# Editing a minibinder against a lipocalin-like protein

The target is a lipocalin-like domain-containing protein from Bacteroidota.

Target sequence: MKTLTNLLFLMLITLSLSCSKNDSLANRENTNNNSTNVENSNNTNYDTLCTFQSIVLDTSDLVSINKTSIIYNWKLIAYADLSDCSFITEPKDIEKSVEINFKDSENVSGHTLGNTFEGKYLIQNDSIQFIDLLITLVKEPEWGEKFTYAIYNSDLVTIKNDTLIIYYSQSKKAMIFSKQ

Starting binder: SEEVKRIIVETLKDVGLEELPRPDPSVSLEETVQALEVEIIDGNAYADIYDRNGRLHRVRVDPEGAVSLRLLQ

In silico complex, binder last:
């Protein structure tokens, strides 16, 4: 009896939740791969190196980070696709940010534009693993939506000065953060 | 529980996670979710989905229709 009442309530809520579409600006793929790269010094015989604001995104040369250096609050400033050195930067017209807070040596929390998350993390050398990660699933603009996918697929991490880089999707992509 | 499964499918599509919790990429999200067992605990509906790497995710739908995802350890 009580279960049927709950299902009817859920049905009414669901109808109002499903009116949004995933149509933010994230599909501006700059996939014209043979276009000129901005700051890549046109390497003669090497793989293309992706550079964001003078930070090289090279996973073949990662070193172990100092684990205490990650214990900060970090704001997402870009997504990168290392296959073509394309970048998506933070939209200007959003009122919230995407932030990840490494609270201590094992705990992490944060938020996207419309969602919150919390869990644990483990760093071993240059690898990062998120554990027991709980995240809410409210529809949001693509700037936040991509974070939710990326964090579940994270694999490598590095810190260069005040820039945190979390690689994801088999290190083919990256999230780039600045300290807050 | 058919309504709960519909909520799960629509939410995962709406948030761009339709590919993540699919243990067999040749099976659609709808078919994957339809095969799930839904358990009601204290008014919340729970369903567990494996991803392609064998990691277990728990989807929770509360009585107000809010959905969350937990990567289980």
């Amino acid at each position: 009896m009580k279960t049927l009442t709950n299902l009817l309530f859920l049905m009414l809520i669901t109808l109002s939740l499903s009116c949004s579409k995933n149509d933010s600006l994230a599909n501006r793929e700059n996939t014209n791969n043979n276009s000129t790269n901005v700051e890549n010094s046109n390497n003669t015989n090497y793989d293309t190196l992706c550079t964001f604001q003078s930070i090289v995104l090279d996973t073949s040369d990662l070193v172990s980070i100092n684990k205490t250096s990650i214990i900060y609050n970090w704001k997402l400033i870009a997504y990168a696709d290392l296959s073509d050195c394309s970048f998506i930067t933070e939209p200007k017209d959003i009122e919230k940010s995407v932030e990840i807070n490494f609270k201590d040596s094992e705990n992490v929390s944060g938020h996207t534009l419309g969602n919150t998350f919390e869990g644990k993390y483990l760093i071993q050398n240059d690898s990062i693993q998120f554990i027991d990660l709980l995240i809410t699933l409210v529809k949001e603009p693509e700037w936040g939506e991509k974070f939710t996918y990326a964090i579940y697929n994270s694999d490598l991490v590095t810190i260069k000065n005040d820039t945190l880089i979390i690689y994801y999707s088999q290190s083919k992509k990256a999230m780039i953060f600045s300290k807050q | 529980s058919e309504e709960v499964k519909r909520i799960i499918v629509e939410t995962l599509k709406d948030v761009g996670l339709e590919e993540l919790p699919r243990p067999d990429p040749s099976v659609s999200l709808e078919e994957t979710v339809q095969a799930l067992e839904v358990e009601i605990i204290d008014g919340n509906a729970y369903a567990d989905i494996y991803d392609r790497n064998g990691r277990l995710h728990r989807v929770r739908v509360d009585p107000e229709g809010a959905v969350s995802l937990r990567l289980l350890q």

Every structure and every change in binding described here is a computed prediction, not a measurement.

## Ile7→Leu

Q: The binder's Ile7, in the first helix, has no lasting contact with the target. Does it matter if it becomes its isomer, leucine?

A: Yes, the edit is predicted to be damaging. Leu7 finds no steady partner either, but the binder shifts and its Val67 stops packing against target Leu137. The altered branching may disturb how the helix fits into the binder's fold.

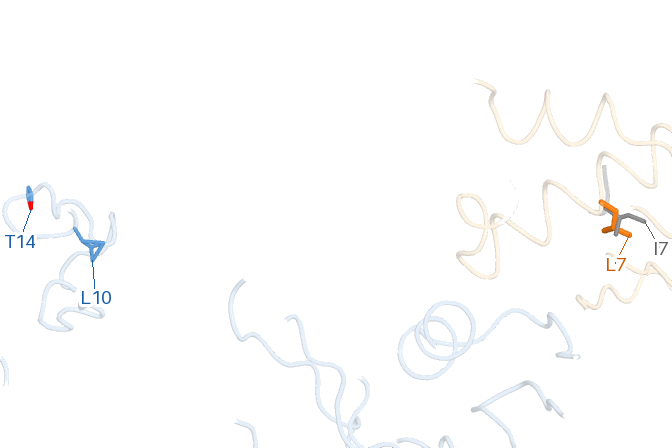
Ile7→Leu with target Leu10 and Thr14, showing the old side chain in gray, the new one in orange and target residues in blue. Only one of the repeated predictions is pictured each time, with dashes for its possible hydrogen bonds; the discussion ignores those that don't recur across predictions.

## Arg70→Phe

Q: On the binder's fourth strand, Arg70 forms a salt bridge with target Asp132 and rests against Leu134. How does phenylalanine fare in its place?

A: It is expected to reduce affinity. Phe70 keeps the Leu134 contact but loses Asp132, and the binder moves. A rigid ring seems to offer nothing in exchange for the lost interaction.

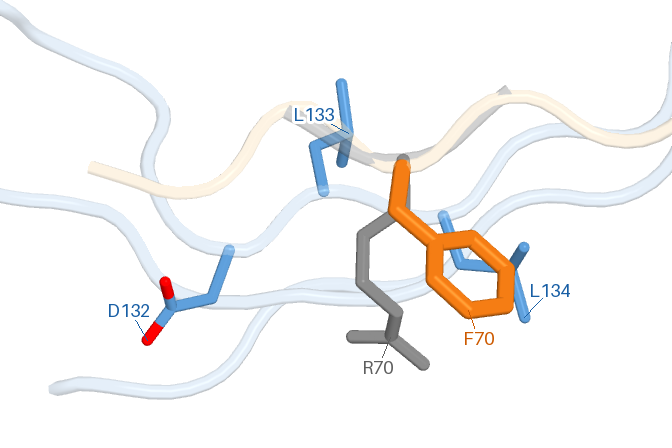
Arg70→Phe beside target Asp132, Leu133 and Leu134.

## Leu69→Val

Q: Leu69, on the same binder strand, pairs its backbone with target Ile135, touches Leu137 and Tyr152, and makes a backbone hydrogen bond to Tyr152. What follows from shortening it to valine?

A: The prediction is a damaging change. Strand pairing and packing survive, but the hydrogen bond to Tyr152 disappears. In the shifted pose, the backbone of binder Gly16 bonds to target Glu145, which apparently does not make up for a poorer fit around Tyr152.

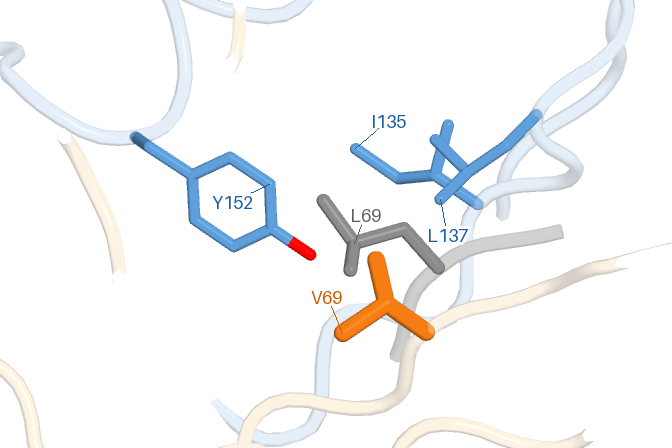
Leu69→Val with target Ile135, Leu137 and Tyr152.

## Asp14→Glu

Q: Asp14, in the binder's first helix, lies against target Lys139. What does glutamate do, with the same charge and one more methylene group?

A: Affinity is expected to fall. Glu14 still touches Lys139 without forming a salt bridge, and the binder repositions. The contacts do not explain the loss.

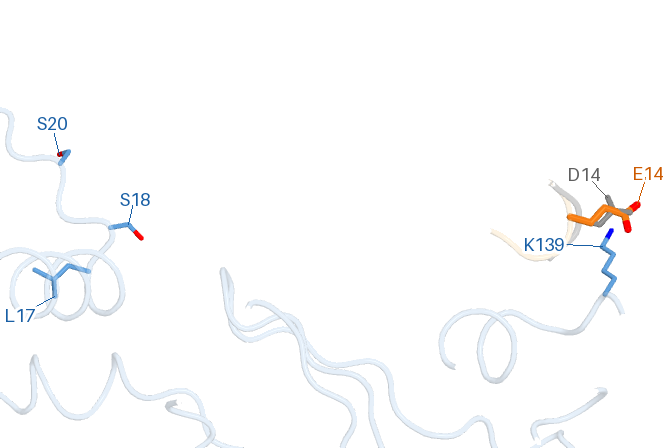
Asp14→Glu with the target's Lys139, Leu17, Ser18 and Ser20.

## Arg70→Ile

Q: Suppose binder Arg70, with its salt bridge to target Asp132 and its contact with Leu134, becomes isoleucine. What happens?

A: The edit is predicted to be tolerated, with no clear gain, so the starting design remains the incumbent, the best so far. Ile70 packs against both target residues, and a shift brings binder Leu20 onto target Tyr149. This packing, along with isoleucine's preference for strands, may offset the missing salt bridge.

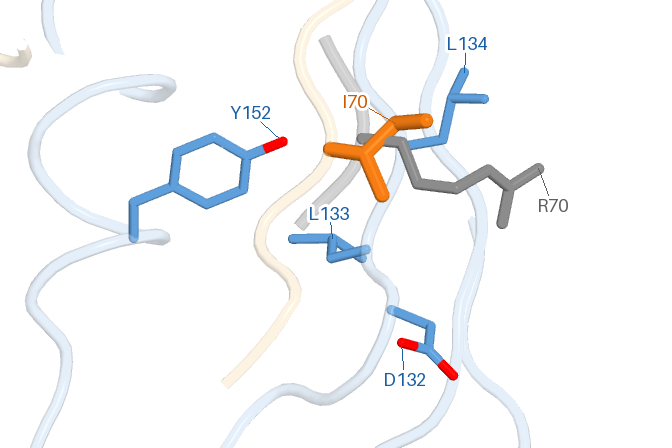
Arg70→Ile with target Asp132, Leu133, Leu134 and Tyr152.

## Arg70→Tyr

Q: Tyrosine combines a ring with a hydrogen-bonding hydroxyl. How does it serve in place of binder Arg70, opposite target Asp132 and Leu134?

A: This variant is predicted to be damaging. It cannot be placed reliably on the target, so its contacts are unknown. Taken with phenylalanine, it suggests that aromatic rings suit this position poorly.

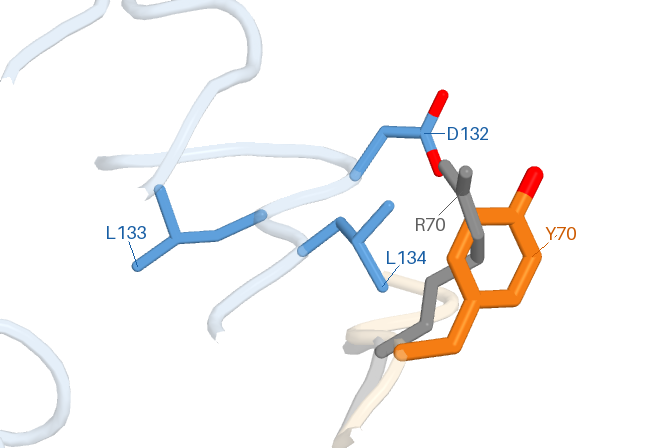
Arg70→Tyr laid onto the incumbent's pose, with target Asp132, Leu133 and Leu134.

## Leu69→Trp

Q: Binder Leu69 sits against target Leu137 and Tyr152 while its backbone pairs with Ile135. What if it becomes tryptophan?

A: A large reduction in affinity is expected, and no dependable pose emerges. The indole is probably too bulky to fit while the two strands stay paired.

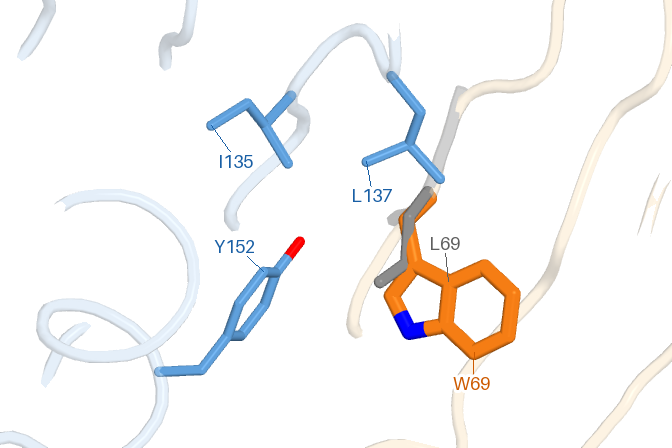
Leu69→Trp laid onto the incumbent's pose, with target Ile135, Leu137 and Tyr152.

## Leu69→Gln

Q: What if binder Leu69 instead becomes glutamine, bringing a polar amide to the site beside target Ile135, Leu137 and Tyr152?

A: The edit is predicted to be highly advantageous, and this variant becomes the incumbent. Gln69 retains all of leucine's contacts. As the pose adjusts, the binder's Gly16 backbone bonds to target Glu145, its Leu17 reaches target Leu137, and its Arg70 adds packing against target Asp132.

A slender, unbranched side chain may let the whole interface settle better. The Gly16 bond is unlikely to be the full explanation, since the valine variant gains it too.

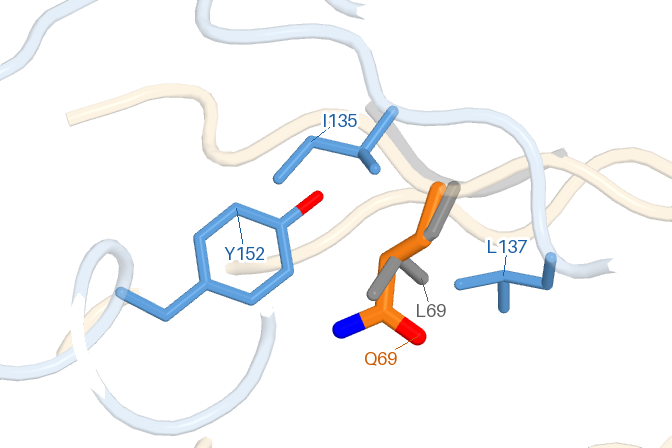
Leu69→Gln with target Ile135, Leu137 and Tyr152.

## Leu12→Phe

Q: With Gln69 carried forward, Leu12 in the binder's first helix only grazes target Leu137. What comes of enlarging it to phenylalanine?

A: The result is predicted to be severely damaging. Phe12 also just brushes Leu137, so the contacts offer no explanation. The ring may crowd the binder's own fold.

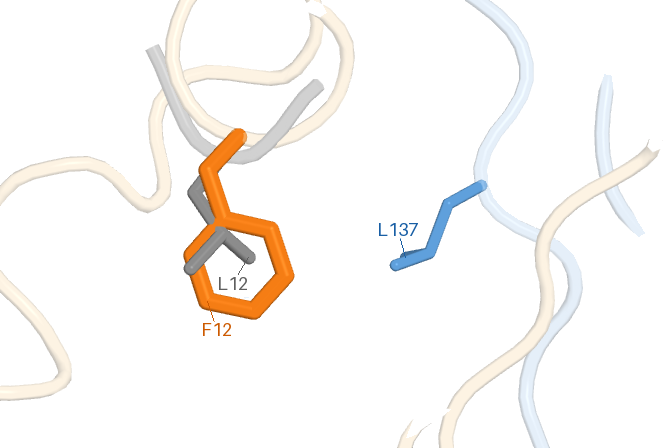
Leu12→Phe near target Leu137.

## Arg55→Val

Q: From the binder's third strand, Arg55 hydrogen-bonds to target Asn153 and to the backbone of Tyr152. How does valine, a good strand former, compare?

A: It is expected to reduce affinity sharply. The complex is too uncertain to interpret, but valine's side chain cannot form hydrogen bonds, and this incumbent plausibly depends on the ones arginine makes.

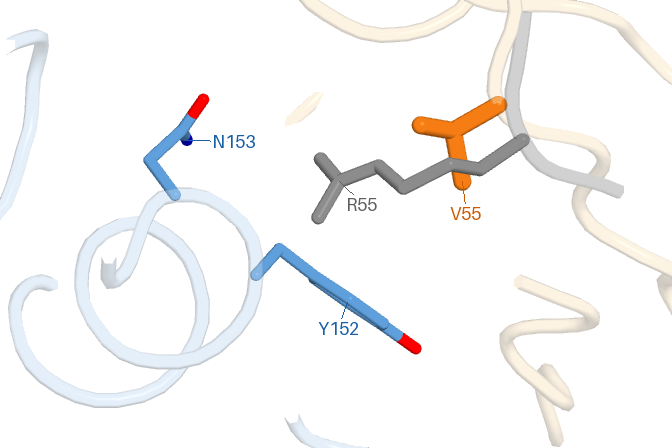
Arg55→Val with target Tyr152 and Asn153.

## Arg55→Met

Q: Methionine is long and flexible, like arginine. What happens when it replaces binder Arg55, the hydrogen-bond partner of target Tyr152 and Asn153?

A: This too is predicted to be very damaging. Met55 holds no stable contact, and binder Leu17 comes off target Leu137. Length alone appears unable to replace a polar group that is engaged with the target.

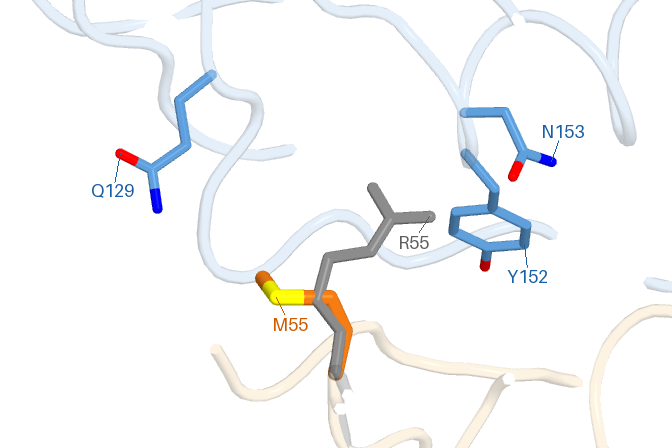
Arg55→Met with target Gln129, Tyr152 and Asn153.

## Leu71→Phe

Q: Leu71, on the binder's fourth strand, pairs its backbone with target Asp132 and Leu133 and leans on Tyr152. What does phenylalanine do here?

A: Expected affinity drops steeply. Phe71 keeps those contacts and adds packing against Leu133, but binder Gln69 loses both its hydrogen bond and its packing with Tyr152, and binder Leu17 leaves target Leu137. The larger ring seems to gain its local contact at its neighbours' expense.

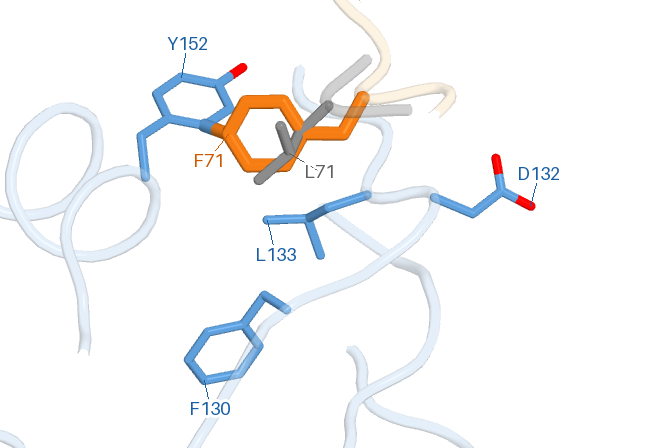
Leu71→Phe with target Phe130, Asp132, Leu133 and Tyr152.

## Gly16→Tyr

Q: Gly16, in the loop between the binder's first two helices, bonds through its backbone to target Glu145. What is the effect of a tyrosine here?

A: It is predicted to be strongly damaging. Tyr16 trades the Glu145 bond for packing against target Thr148 and Tyr149, which the shifted binder also touches with Val15 and Glu19, respectively. Binder Leu17, however, loses both of those residues and Leu137. Tyrosine probably displaces a better-fitting leucine, and the loop may also need glycine's backbone freedom.

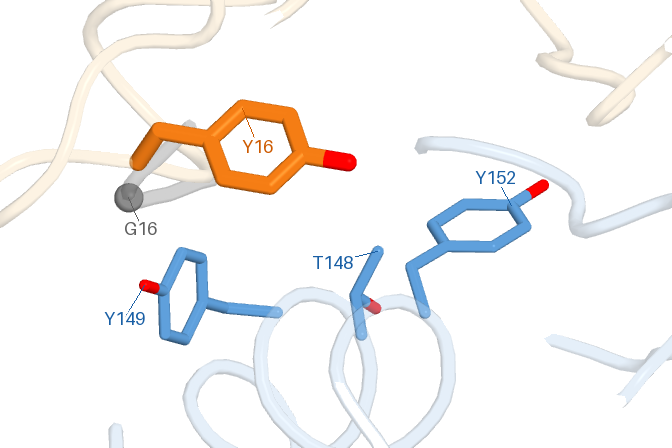
Gly16→Tyr with target Thr148, Tyr149 and Tyr152, the old binder laid onto the new pose.

## Pro21→Met

Q: Pro21, in the binder's second helix, makes no lasting target contact. Does it matter if it becomes methionine?

A: Yes, the edit is expected to enhance affinity, and it joins Gln69 in a new incumbent. Met21 has no steady target partner either, so any benefit is presumably indirect. Proline restricts the backbone and lacks an amide hydrogen, and replacing it may help this helix present the binder's Leu17 and Leu20.

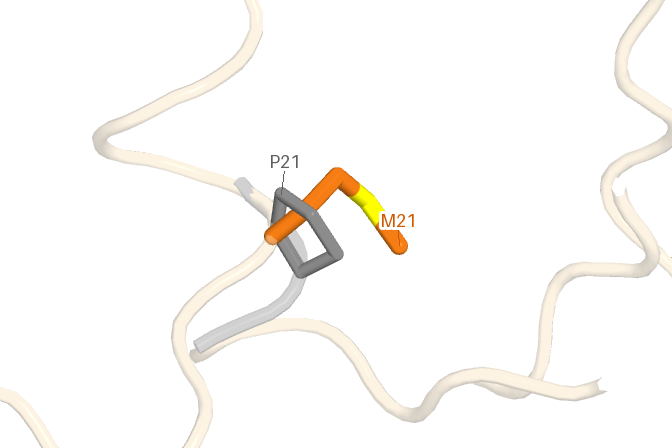
Pro21→Met, the old binder laid onto the new pose, with no target residue near enough to draw.

## Glu39→Ser

Q: Glu39, on the binder's first strand, also lacks a steady target partner. What follows from swapping it for the small, neutral serine?

A: The swap is predicted to be tolerated, and the incumbent stays. Ser39 does not engage the target, which may be why the charge matters little. Binder Arg55 gains a hydrogen bond to the backbone of target Phe130, without evident benefit.

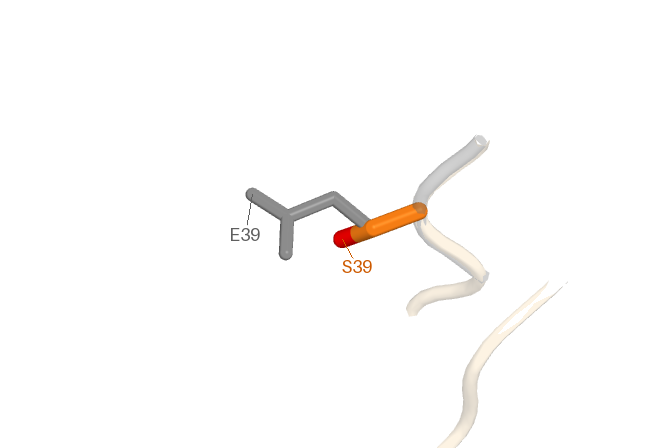
Glu39→Ser, the old binder laid onto the new pose, with no target residue in range.

## Gln69→Leu

Q: Binder Gln69 pairs with target Ile135, touches Leu137 and Tyr152, and bonds to Tyr152 through its backbone. With Met21 now present, what does restoring leucine do?

A: It is expected to reduce affinity greatly. Leu69 keeps the pairing and packing but loses the Tyr152 bond. The binder shifts, and its Arg70 and Leu71 both let go of target Asp132, although Leu71 gains packing against Leu133. This supports the idea that glutamine helps seat the whole strand.

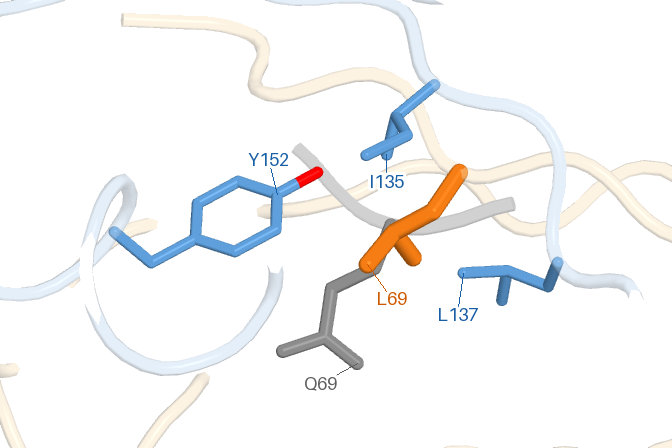
Gln69→Leu with target Ile135, Leu137 and Tyr152.

## Arg55→Leu

Q: In the present incumbent, binder Arg55 lightly brushes target Gln129, Tyr152 and Ser154. How does leucine fare here?

A: Leucine is predicted to be tolerated, though it is not carried forward. The pose moves, and Leu55 makes no persistent contact. Valine and methionine each replace an arginine that is hydrogen-bonded, whereas here there is probably little to lose. Both the substitute and the incumbent differ, however, so the cause is not isolated.

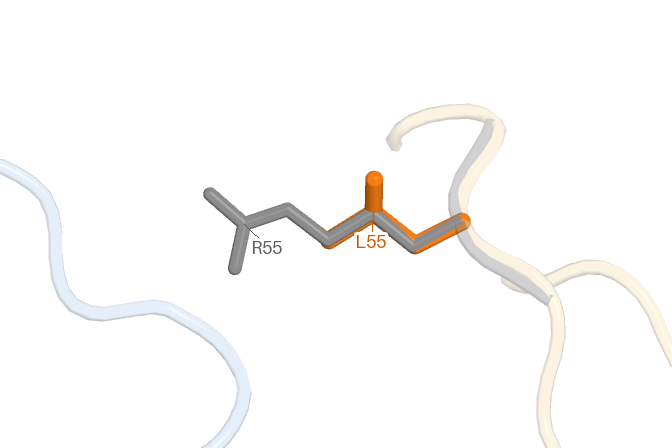
Arg55→Leu, the old binder laid onto the new pose, with no target residue close enough to show.

## Arg70→Glu

Q: Binder Arg70 lies against target Asp132 and Leu134 and forms a salt bridge with the aspartate. What happens with glutamate?

A: The edit is predicted to be highly damaging. Glu70 still touches both residues but puts a negative charge next to Asp132. Since neutral isoleucine is tolerated in the starting design, repulsion is a likelier cause than the lost salt bridge alone.

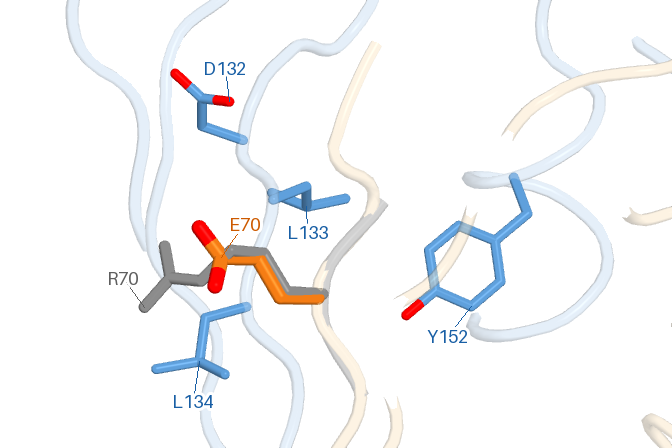
Arg70→Glu with target Asp132, Leu133, Leu134 and Tyr152.

## Leu69→Gln + Pro21→Met

The best design overall carries these two edits. Its interface is modelled with confidence, and its predicted binding is far better than that of the starting design.

Final binder: SEEVKRIIVETLKDVGLEELMRPDPSVSLEETVQALEVEIIDGNAYADIYDRNGRLHRVRVDPEGAVSQRLLQ

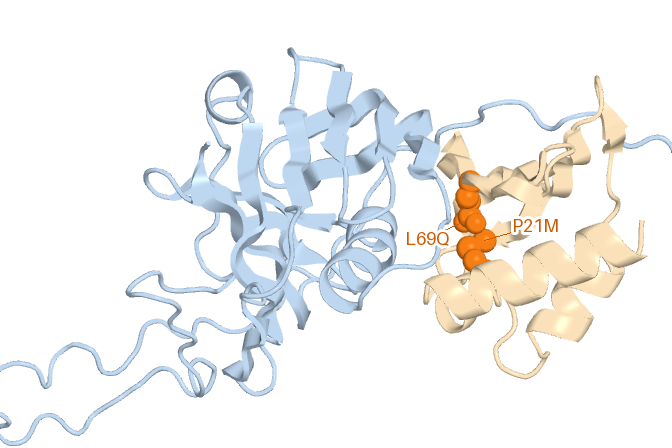
The final complex, with the target in pale blue, the binder in pale orange, and the side chains from Leu69→Gln + Pro21→Met as orange spheres.

## What this target wants from a binder

The predictions favor a binder strand that pairs with the target's backbone: Val67 with target Leu137, Gln69 with Ile135, and Leu71 with Asp132 and Leu133. Glutamine suits binder position 69 better than leucine, valine or tryptophan, and leucine suits 71 better than phenylalanine. Position 70, facing target Asp132, accepts arginine or isoleucine, while the aromatic rings and the negative charge tried there are disfavored.

Beside this strand, the favored design covers target Leu137, Tyr149 and Tyr152 with largely nonpolar packing from its own Thr11, Val15, Leu17, Leu20 and His57. It keeps glycine at 16, leaving room for Leu17, and its Glu19 and Asn53 hydrogen-bond to target Tyr149 and Asn153, respectively. Binder Arg55 appears worth keeping wherever it makes hydrogen bonds.

Away from direct contact, the predictions prefer methionine to proline at binder position 21 and favor retaining Ile7 and Leu12. At the interface, they argue against lengthening binder Asp14 and against any added bulk that gains one contact by displacing others.